Minibinder design against a bacterial peptidase C51 domain-containing protein

Target sequence: MEWCACFVSWCYNQAGKSEPRFAGCEWQGVPWFQSRGQWGARGYENIAPGDAIFFDWDLDGVADHVGLVLGRDGSRVYTVEGNSGDACKIKSYDLNYQCIKGYGLMNW

Starting binder sequence: MSPEEGGMFAFLLDLMIDNMEKSKKELKEMGVSDDDMNEIEGEFSMKEVMEADRDGMRRIMDEVFERYKKKVLEKKAS

Structure prediction before any mutation:
Amino acid sequence: MEWCACFVSWCYNQAGKSEPRFAGCEWQGVPWFQSRGQWGARGYENIAPGDAIFFDWDLDGVADHVGLVLGRDGSRVYTVEGNSGDACKIKSYDLNYQCIKGYGLMNW
Amino acid sequence: MSPEEGGMFAFLLDLMIDNMEKSKKELKEMGVSDDDMNEIEGEFSMKEVMEADRDGMRRIMDEVFERYKKKVLEKKAS
């Protein structure tokens, strides 16, 4: 079970969404969005608060981490992410940061 | 996302966005560069947020962003 995925799934559940619900980034989360045509590649312009952001730290094509988009500000995307234990972090990344795999676009 | 669509999640998300925007504005007015602002991370307890009501979430986020601003300003001063 991946704590980052659990955090994101918990947030969606709090918003009244029964889906997506996933415990794994590459094998559950990414396919859920991609199969519905709800995927934006790195640099996608229309990301919105609440969208999922997936990372591939090793650049091996397998998503390793997921967080939530808070928004964009110029060339930065801002996130809230669940880490191990009960820690959550608010972070930012260059929109073209190579370890961003893409975005799961929520259809609210 | 409208607040009505998300309930507690939308409230939390809007709270984080509002605090982030206010914090960045304050830091920019104090001469902090974007690079310096982007090096420091906010941190909070998932358990505390999950157990909090709206007032608690507001208090938690105020503390998170005050710590963020303090860390950024301390780094700029060093």

All structures and effects on binding described here were computed predictions, not measurements.

After F44W+V64W, the predicted interface was far less stable. On the binder's strand, F44 had rested against target V80, C88 and I90 and made a backbone hydrogen bond with C88, while V64 in helix 4 only grazed I90. The mutant could not be placed reliably. Tryptophan may have been too bulky, though neither change was tested alone. The starting design remained the baseline.

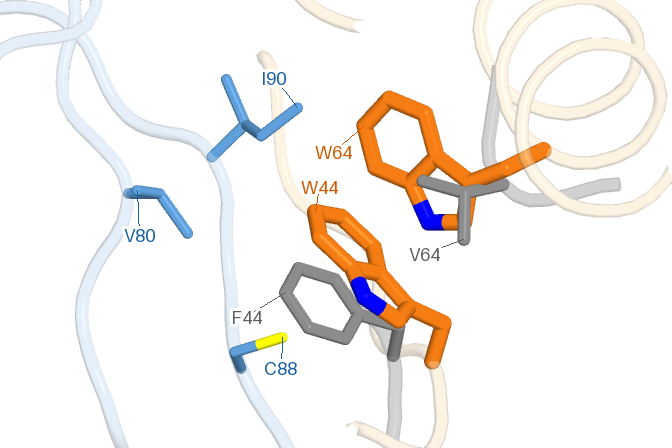
F44W+V64W beside target V80, C88 and I90, with old side chains gray, new ones orange and target residues blue. Dashes in these pictures mark polar contacts in a single prediction; some don't hold up in repeat predictions, and the text doesn't count them.

V32L+G42A+M46Q pushed predicted binding sharply downward. Binder loop residue V32 had no lasting contact, G42 paired its backbone with target I90, and M46 in helix 3 lay against target F7, D86 and C88. No dependable binding mode emerged. A polar glutamine might have suited that partly hydrophobic site poorly.

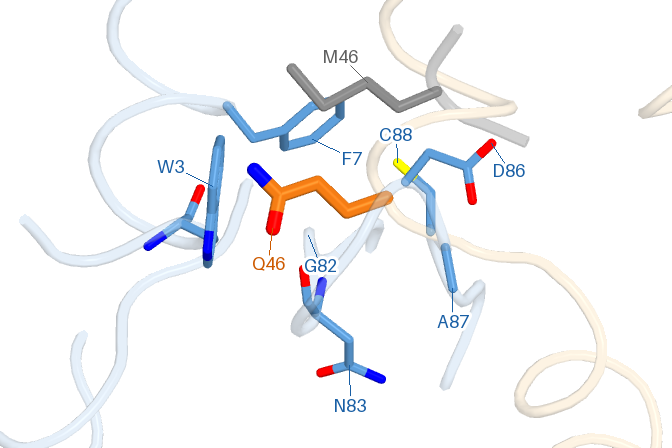
M46Q overlaid on the baseline pose, among target residues including F7, D86 and C88.

When M46I was introduced, modelled binding held about steady, and the change was not kept. Isoleucine retained the packing against target D86 and C88 and the backbone hydrogen bond to D86, but exchanged target F7 for W10. Binder K47 also came against D86. The site apparently accepted another hydrophobic side chain.

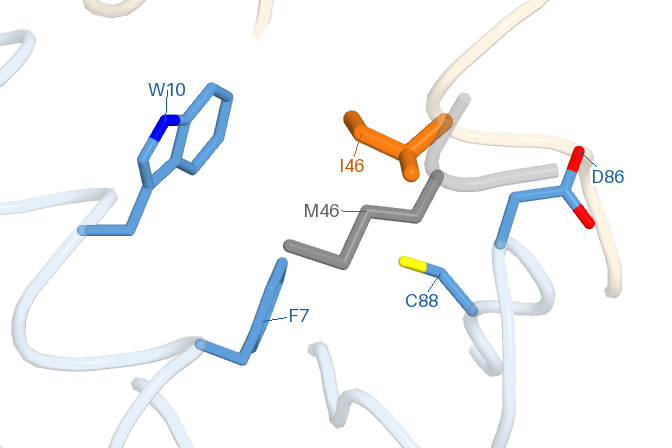
M46I with target F7, W10, D86 and C88.

According to the prediction, G6L+G42P made the binder no better or worse at holding the target. In the binder's opening loop, G6 had skimmed target Q14 and A15, and leucine settled against A15. Proline added packing on target I90 and kept the backbone hydrogen bond, presumably through its carbonyl, since proline has no amide hydrogen. The baseline stayed unchanged.

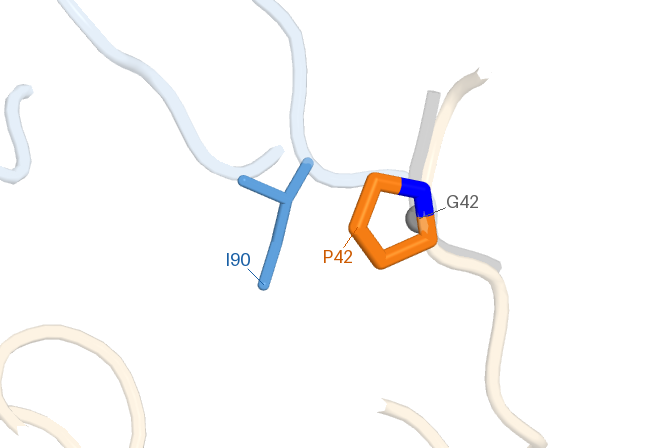
G42P next to target I90.

Relative to the baseline, F9V+F44G was predicted to strongly disfavor complex formation. F9 in binder helix 1 had reached target C11, Q14, A15, L68 and W108, and binder F44 had covered target V80, C88 and I90. Removing both rings probably stripped away much of the buried hydrophobic surface, and the mutant found no convincing position.

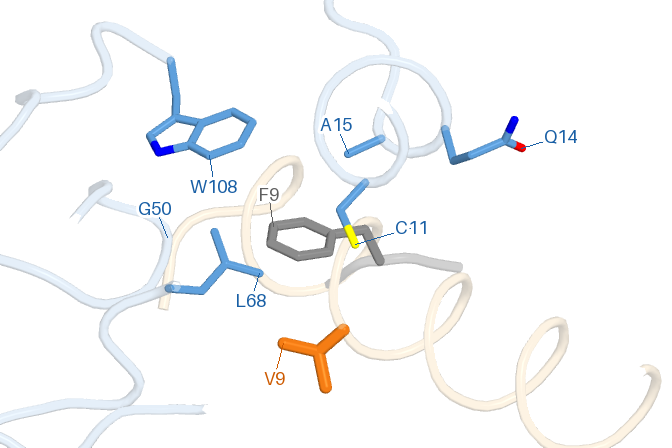
F9V with target C11, Q14, A15, G50, L68 and W108.

M16Y+E43M+F65V was expected to give a much looser binder. M16 in binder helix 1 had sat on target L70 and V80, F65 in helix 4 had met target I90, and strand residue E43 had made only glancing contact. The new complex was too uncertain to read. Crowding by tyrosine or a gap left by valine could have contributed.

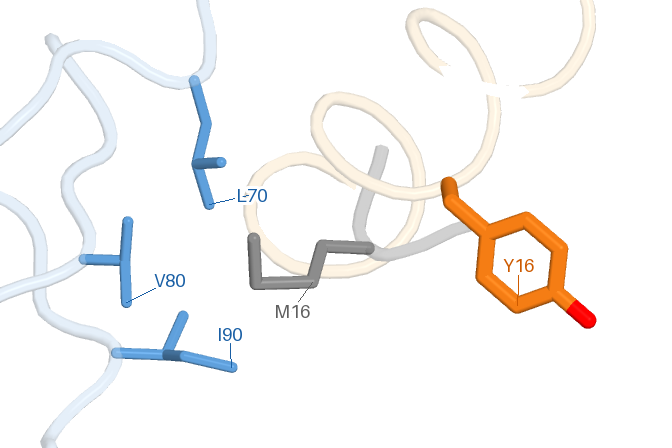
M16Y superimposed on the baseline pose, with target L70, V80 and I90.

The modelled interface after F9L+K24P was far less stable. Besides shrinking binder F9, this mutant removed the lysine that formed a salt bridge with target D73 and a hydrogen bond with target Y78. Proline may also have disrupted helix 1, but there was no trustworthy complex to inspect.

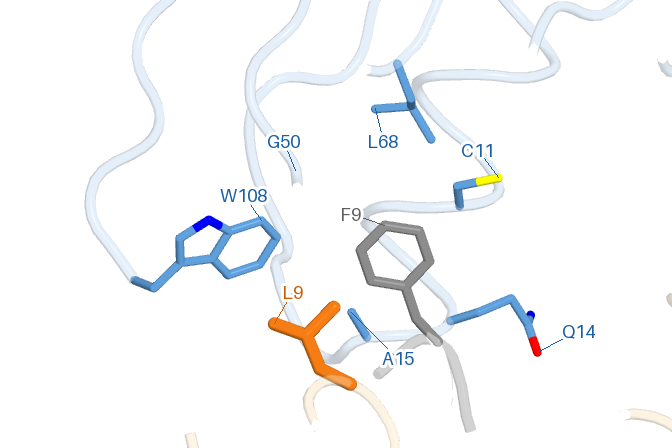
F9L among target residues including C11, L68 and W108.

F9V+M20I+K24Y, all in helix 1, pushed computed binding downward. Valine touched only target W10 and Q14, no longer reaching L68 or W108, and binder L13 lost target P49. Isoleucine kept target Y78 and added L70, while tyrosine lay against target D73 and Y78 without the lysine's salt bridge or hydrogen bond. New contacts from binder N38 to target R76 and binder K47 to target D86 apparently did not compensate.

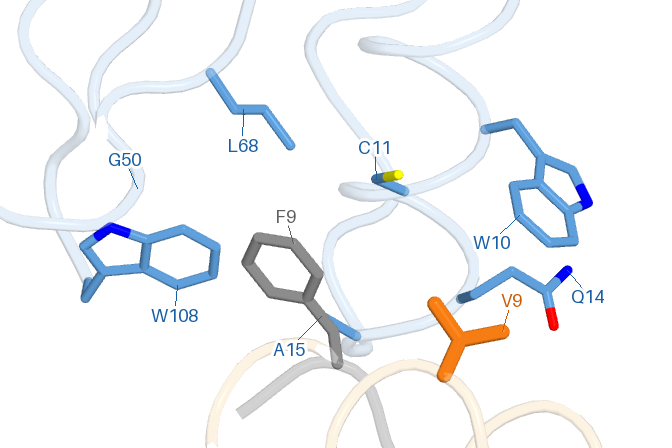
F9V with target residues including W10, Q14, L68 and W108.

When E43F+F44M was introduced into the binder's strand, predicted binding declined steeply. E43 had only brushed target A87, C88 and K89, whereas F44 had been well seated on target V80, C88 and I90. The mutant had no reliable placement. Moving the ring one position along a strand would point it the opposite way, so it probably could not replace F44.

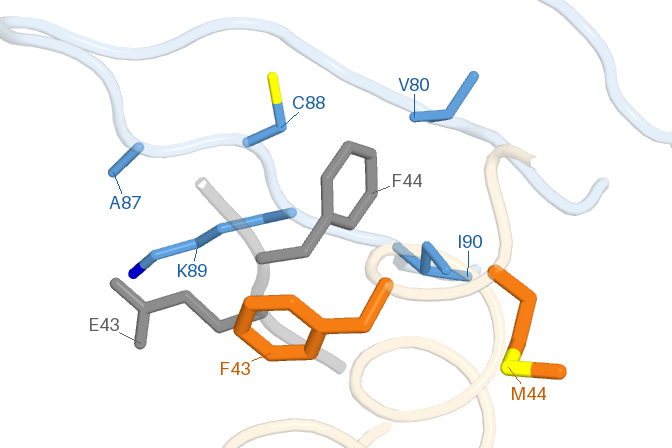
E43F+F44M overlaid on the baseline pose, with target V80, A87, C88, K89 and I90.

According to the prediction, G6L+M20L+E41P made the binder worse at holding the target. Binder L6 again met target A15, and L20 touched target Y78 as methionine had. In the loop before the binder's strand, proline traded the salt bridges of E41 with target K89 and K91 for packing on Y78, I90 and K91. The lost charge pairing may have mattered in this combination, but it was not isolated.

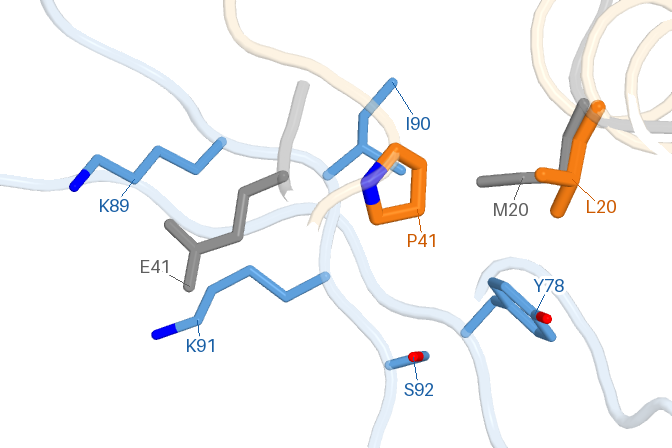
M20L+E41P near target Y78, K89, I90, K91 and S92.

G42A alone seemed to favor complex formation in the model, and it became the baseline. Alanine kept glycine's backbone hydrogen bond with target I90, so the contacts did not explain the gain. It may have steadied the strand, although the more rigid proline had brought no gain alongside G6L. The result also suggested that the earlier loss with V32L+G42A+M46Q involved the other changes.

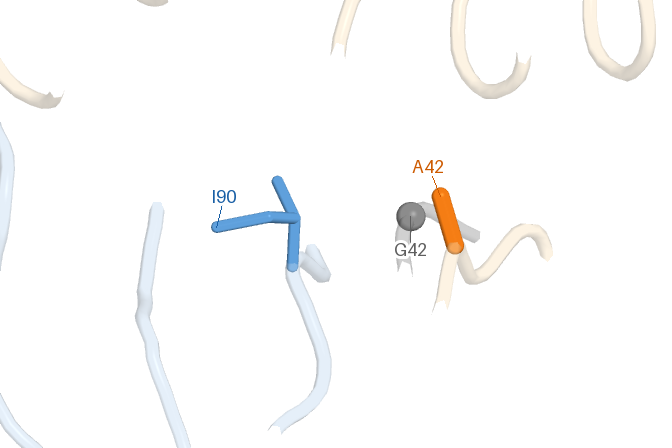
G42A beside target I90.

F9M+M16F+K24R was predicted to make the binder much looser. In the new baseline, binder F9 lay on target C11, Q14 and A15, M16 on target L70 and V80, and K24 on target Y78. No credible complex was obtained. Each change preserved the broad chemistry, which hinted that side-chain shape mattered along helix 1.

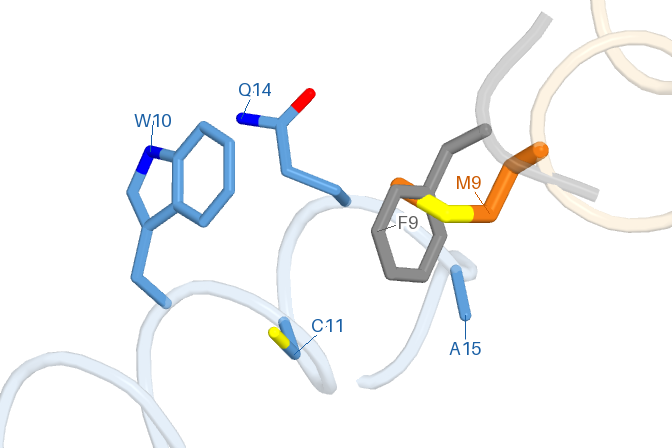
F9M placed on the baseline pose, with target W10, C11, Q14 and A15.

After M20L+V64A, the computed interface was more stable, and both changes were carried forward. Leucine kept target Y78 but gave up L70, and binder position 64 had no persistent contact before or after. Elsewhere, binder F9 gained target Y12, G50 and W108, while binder M46 lost target W10. Helix 1 may have seated better, though neither change could be credited separately.

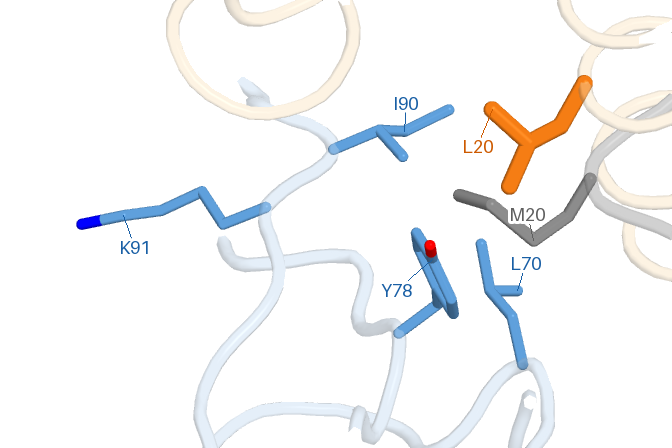
M20L with target L70, Y78, I90 and K91.

E41R+S45Q pushed modelled binding far downward. Binder E41 had formed a salt bridge with target K89 and leaned on K91, and strand residue S45 had hydrogen-bonded to target D86. The mutant's position was unresolved. Arginine may have been repelled by the lysines, and glutamine may have been too long to reproduce serine's bond.

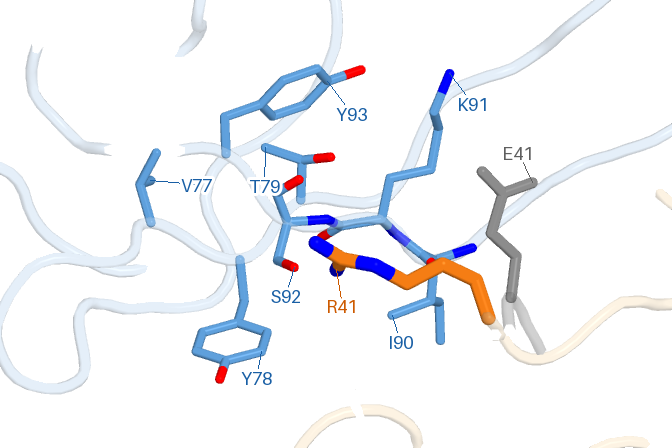
E41R superimposed on the baseline pose, near target residues including Y78, I90, K91 and S92.

When L12F was introduced, predicted binding held roughly steady, and the baseline was retained. This helix 1 leucine had scarcely reached target W10, whereas phenylalanine rested on target F7. That gain may have been offset as binder F9, A42 and M46 lost contact with target Y12, I90 and G82, respectively.

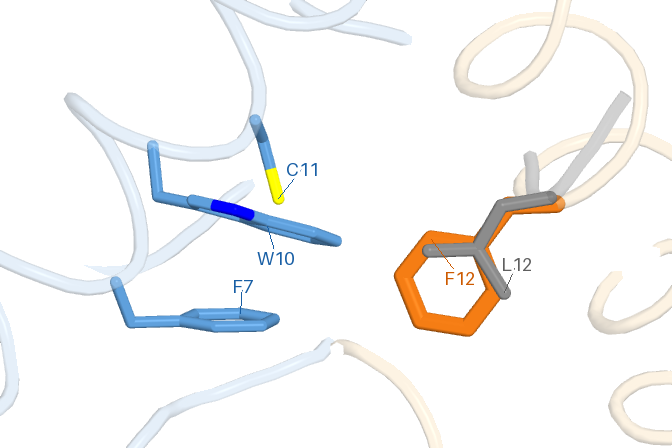
L12F beside target F7, W10 and C11.

According to the prediction, L12F+E41P+V49F made the binder better at holding the target, and it became the baseline. Binder F12 now lay against target W10, C11 and Q14, and F49 in helix 3 pressed on W10, which valine had only grazed. Binder P41 touched target K89 and K91 without a salt bridge. Among other shifts, binder N38 gained a hydrogen bond to target S92. Since L12F alone had been neutral and E41P had appeared in a poorer mutant, the rings meeting at W10 were a plausible but unisolated cause.

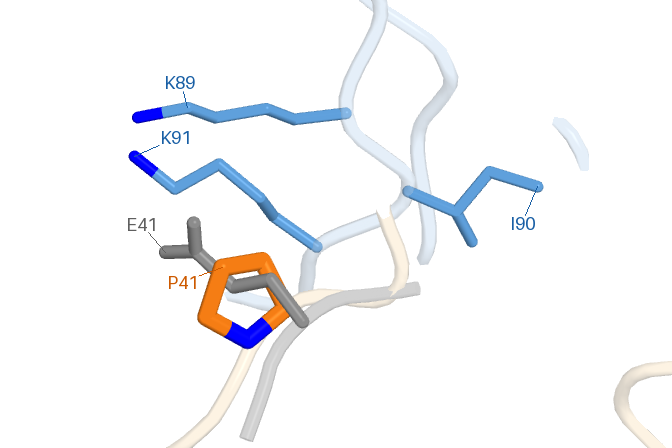
E41P with target K89, I90 and K91.

Relative to that baseline, K47E seemed to leave predicted complex formation unaffected, and it was not adopted. This helix 3 residue hydrogen-bonded to target D86 through its backbone, which glutamate could do as well. Bringing a negative charge near D86 carried no evident cost.

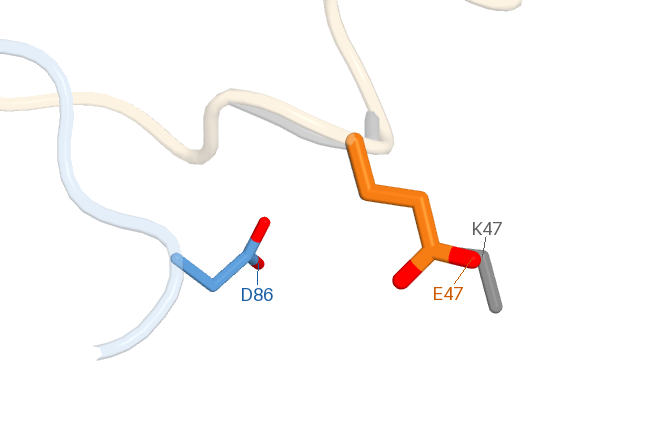
K47E next to target D86.

The best design overall carried L12F+M20L+E41P+G42A+V49F+V64A. It was predicted to bind far better than the starting design, with a confidently modelled interface.

Final binder sequence: MSPEEGGMFAFFLDLMIDNLEKSKKELKEMGVSDDDMNEIPAEFSMKEFMEADRDGMRRIMDEAFERYKKKVLEKKAS

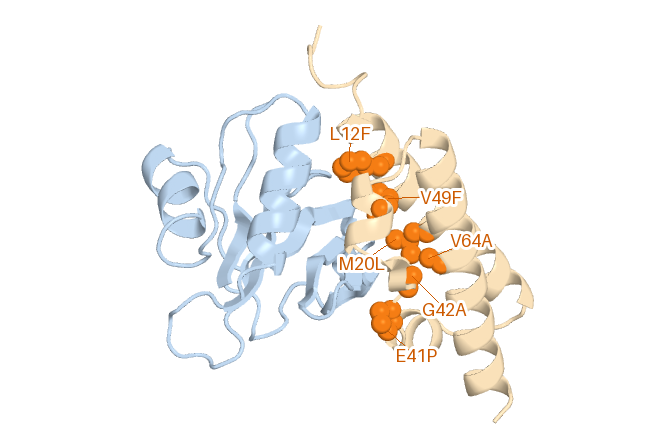
The whole final complex, with the target pale blue, the binder pale orange and side chains that differ from the start as orange spheres.

The predictions favored a broad hydrophobic face beside a strand paired with the target's backbone. Phenylalanine was preferred at binder position 9, against target C11, L68 and W108, and at position 44, against target V80, C88 and I90. Binder L13, M16, I17 and L20 covered the surface around target P49, L70, Y78 and V80, and binder F65 met target I90. Position 46 accepted methionine or isoleucine, and the best combination put aromatic rings at 12 and 49 against target W10. Backbone bonds ran from binder 42, 44 and 46 to target I90, C88 and D86, with alanine favored over glycine at 42. Polar contacts joined binder K24 to target D73 and Y78, binder N38 to target Y78 and S92, and binder S45 to target D86, while the salt bridges at position 41 were dispensable in the final setting.

The predictions disfavored mutants that replaced binder F9, M16, K24 or F44, put glutamine at 45 or 46, or placed arginine at 41 near the target's lysines. Each of those changes came with others, so these cautions applied most firmly to the combinations tried.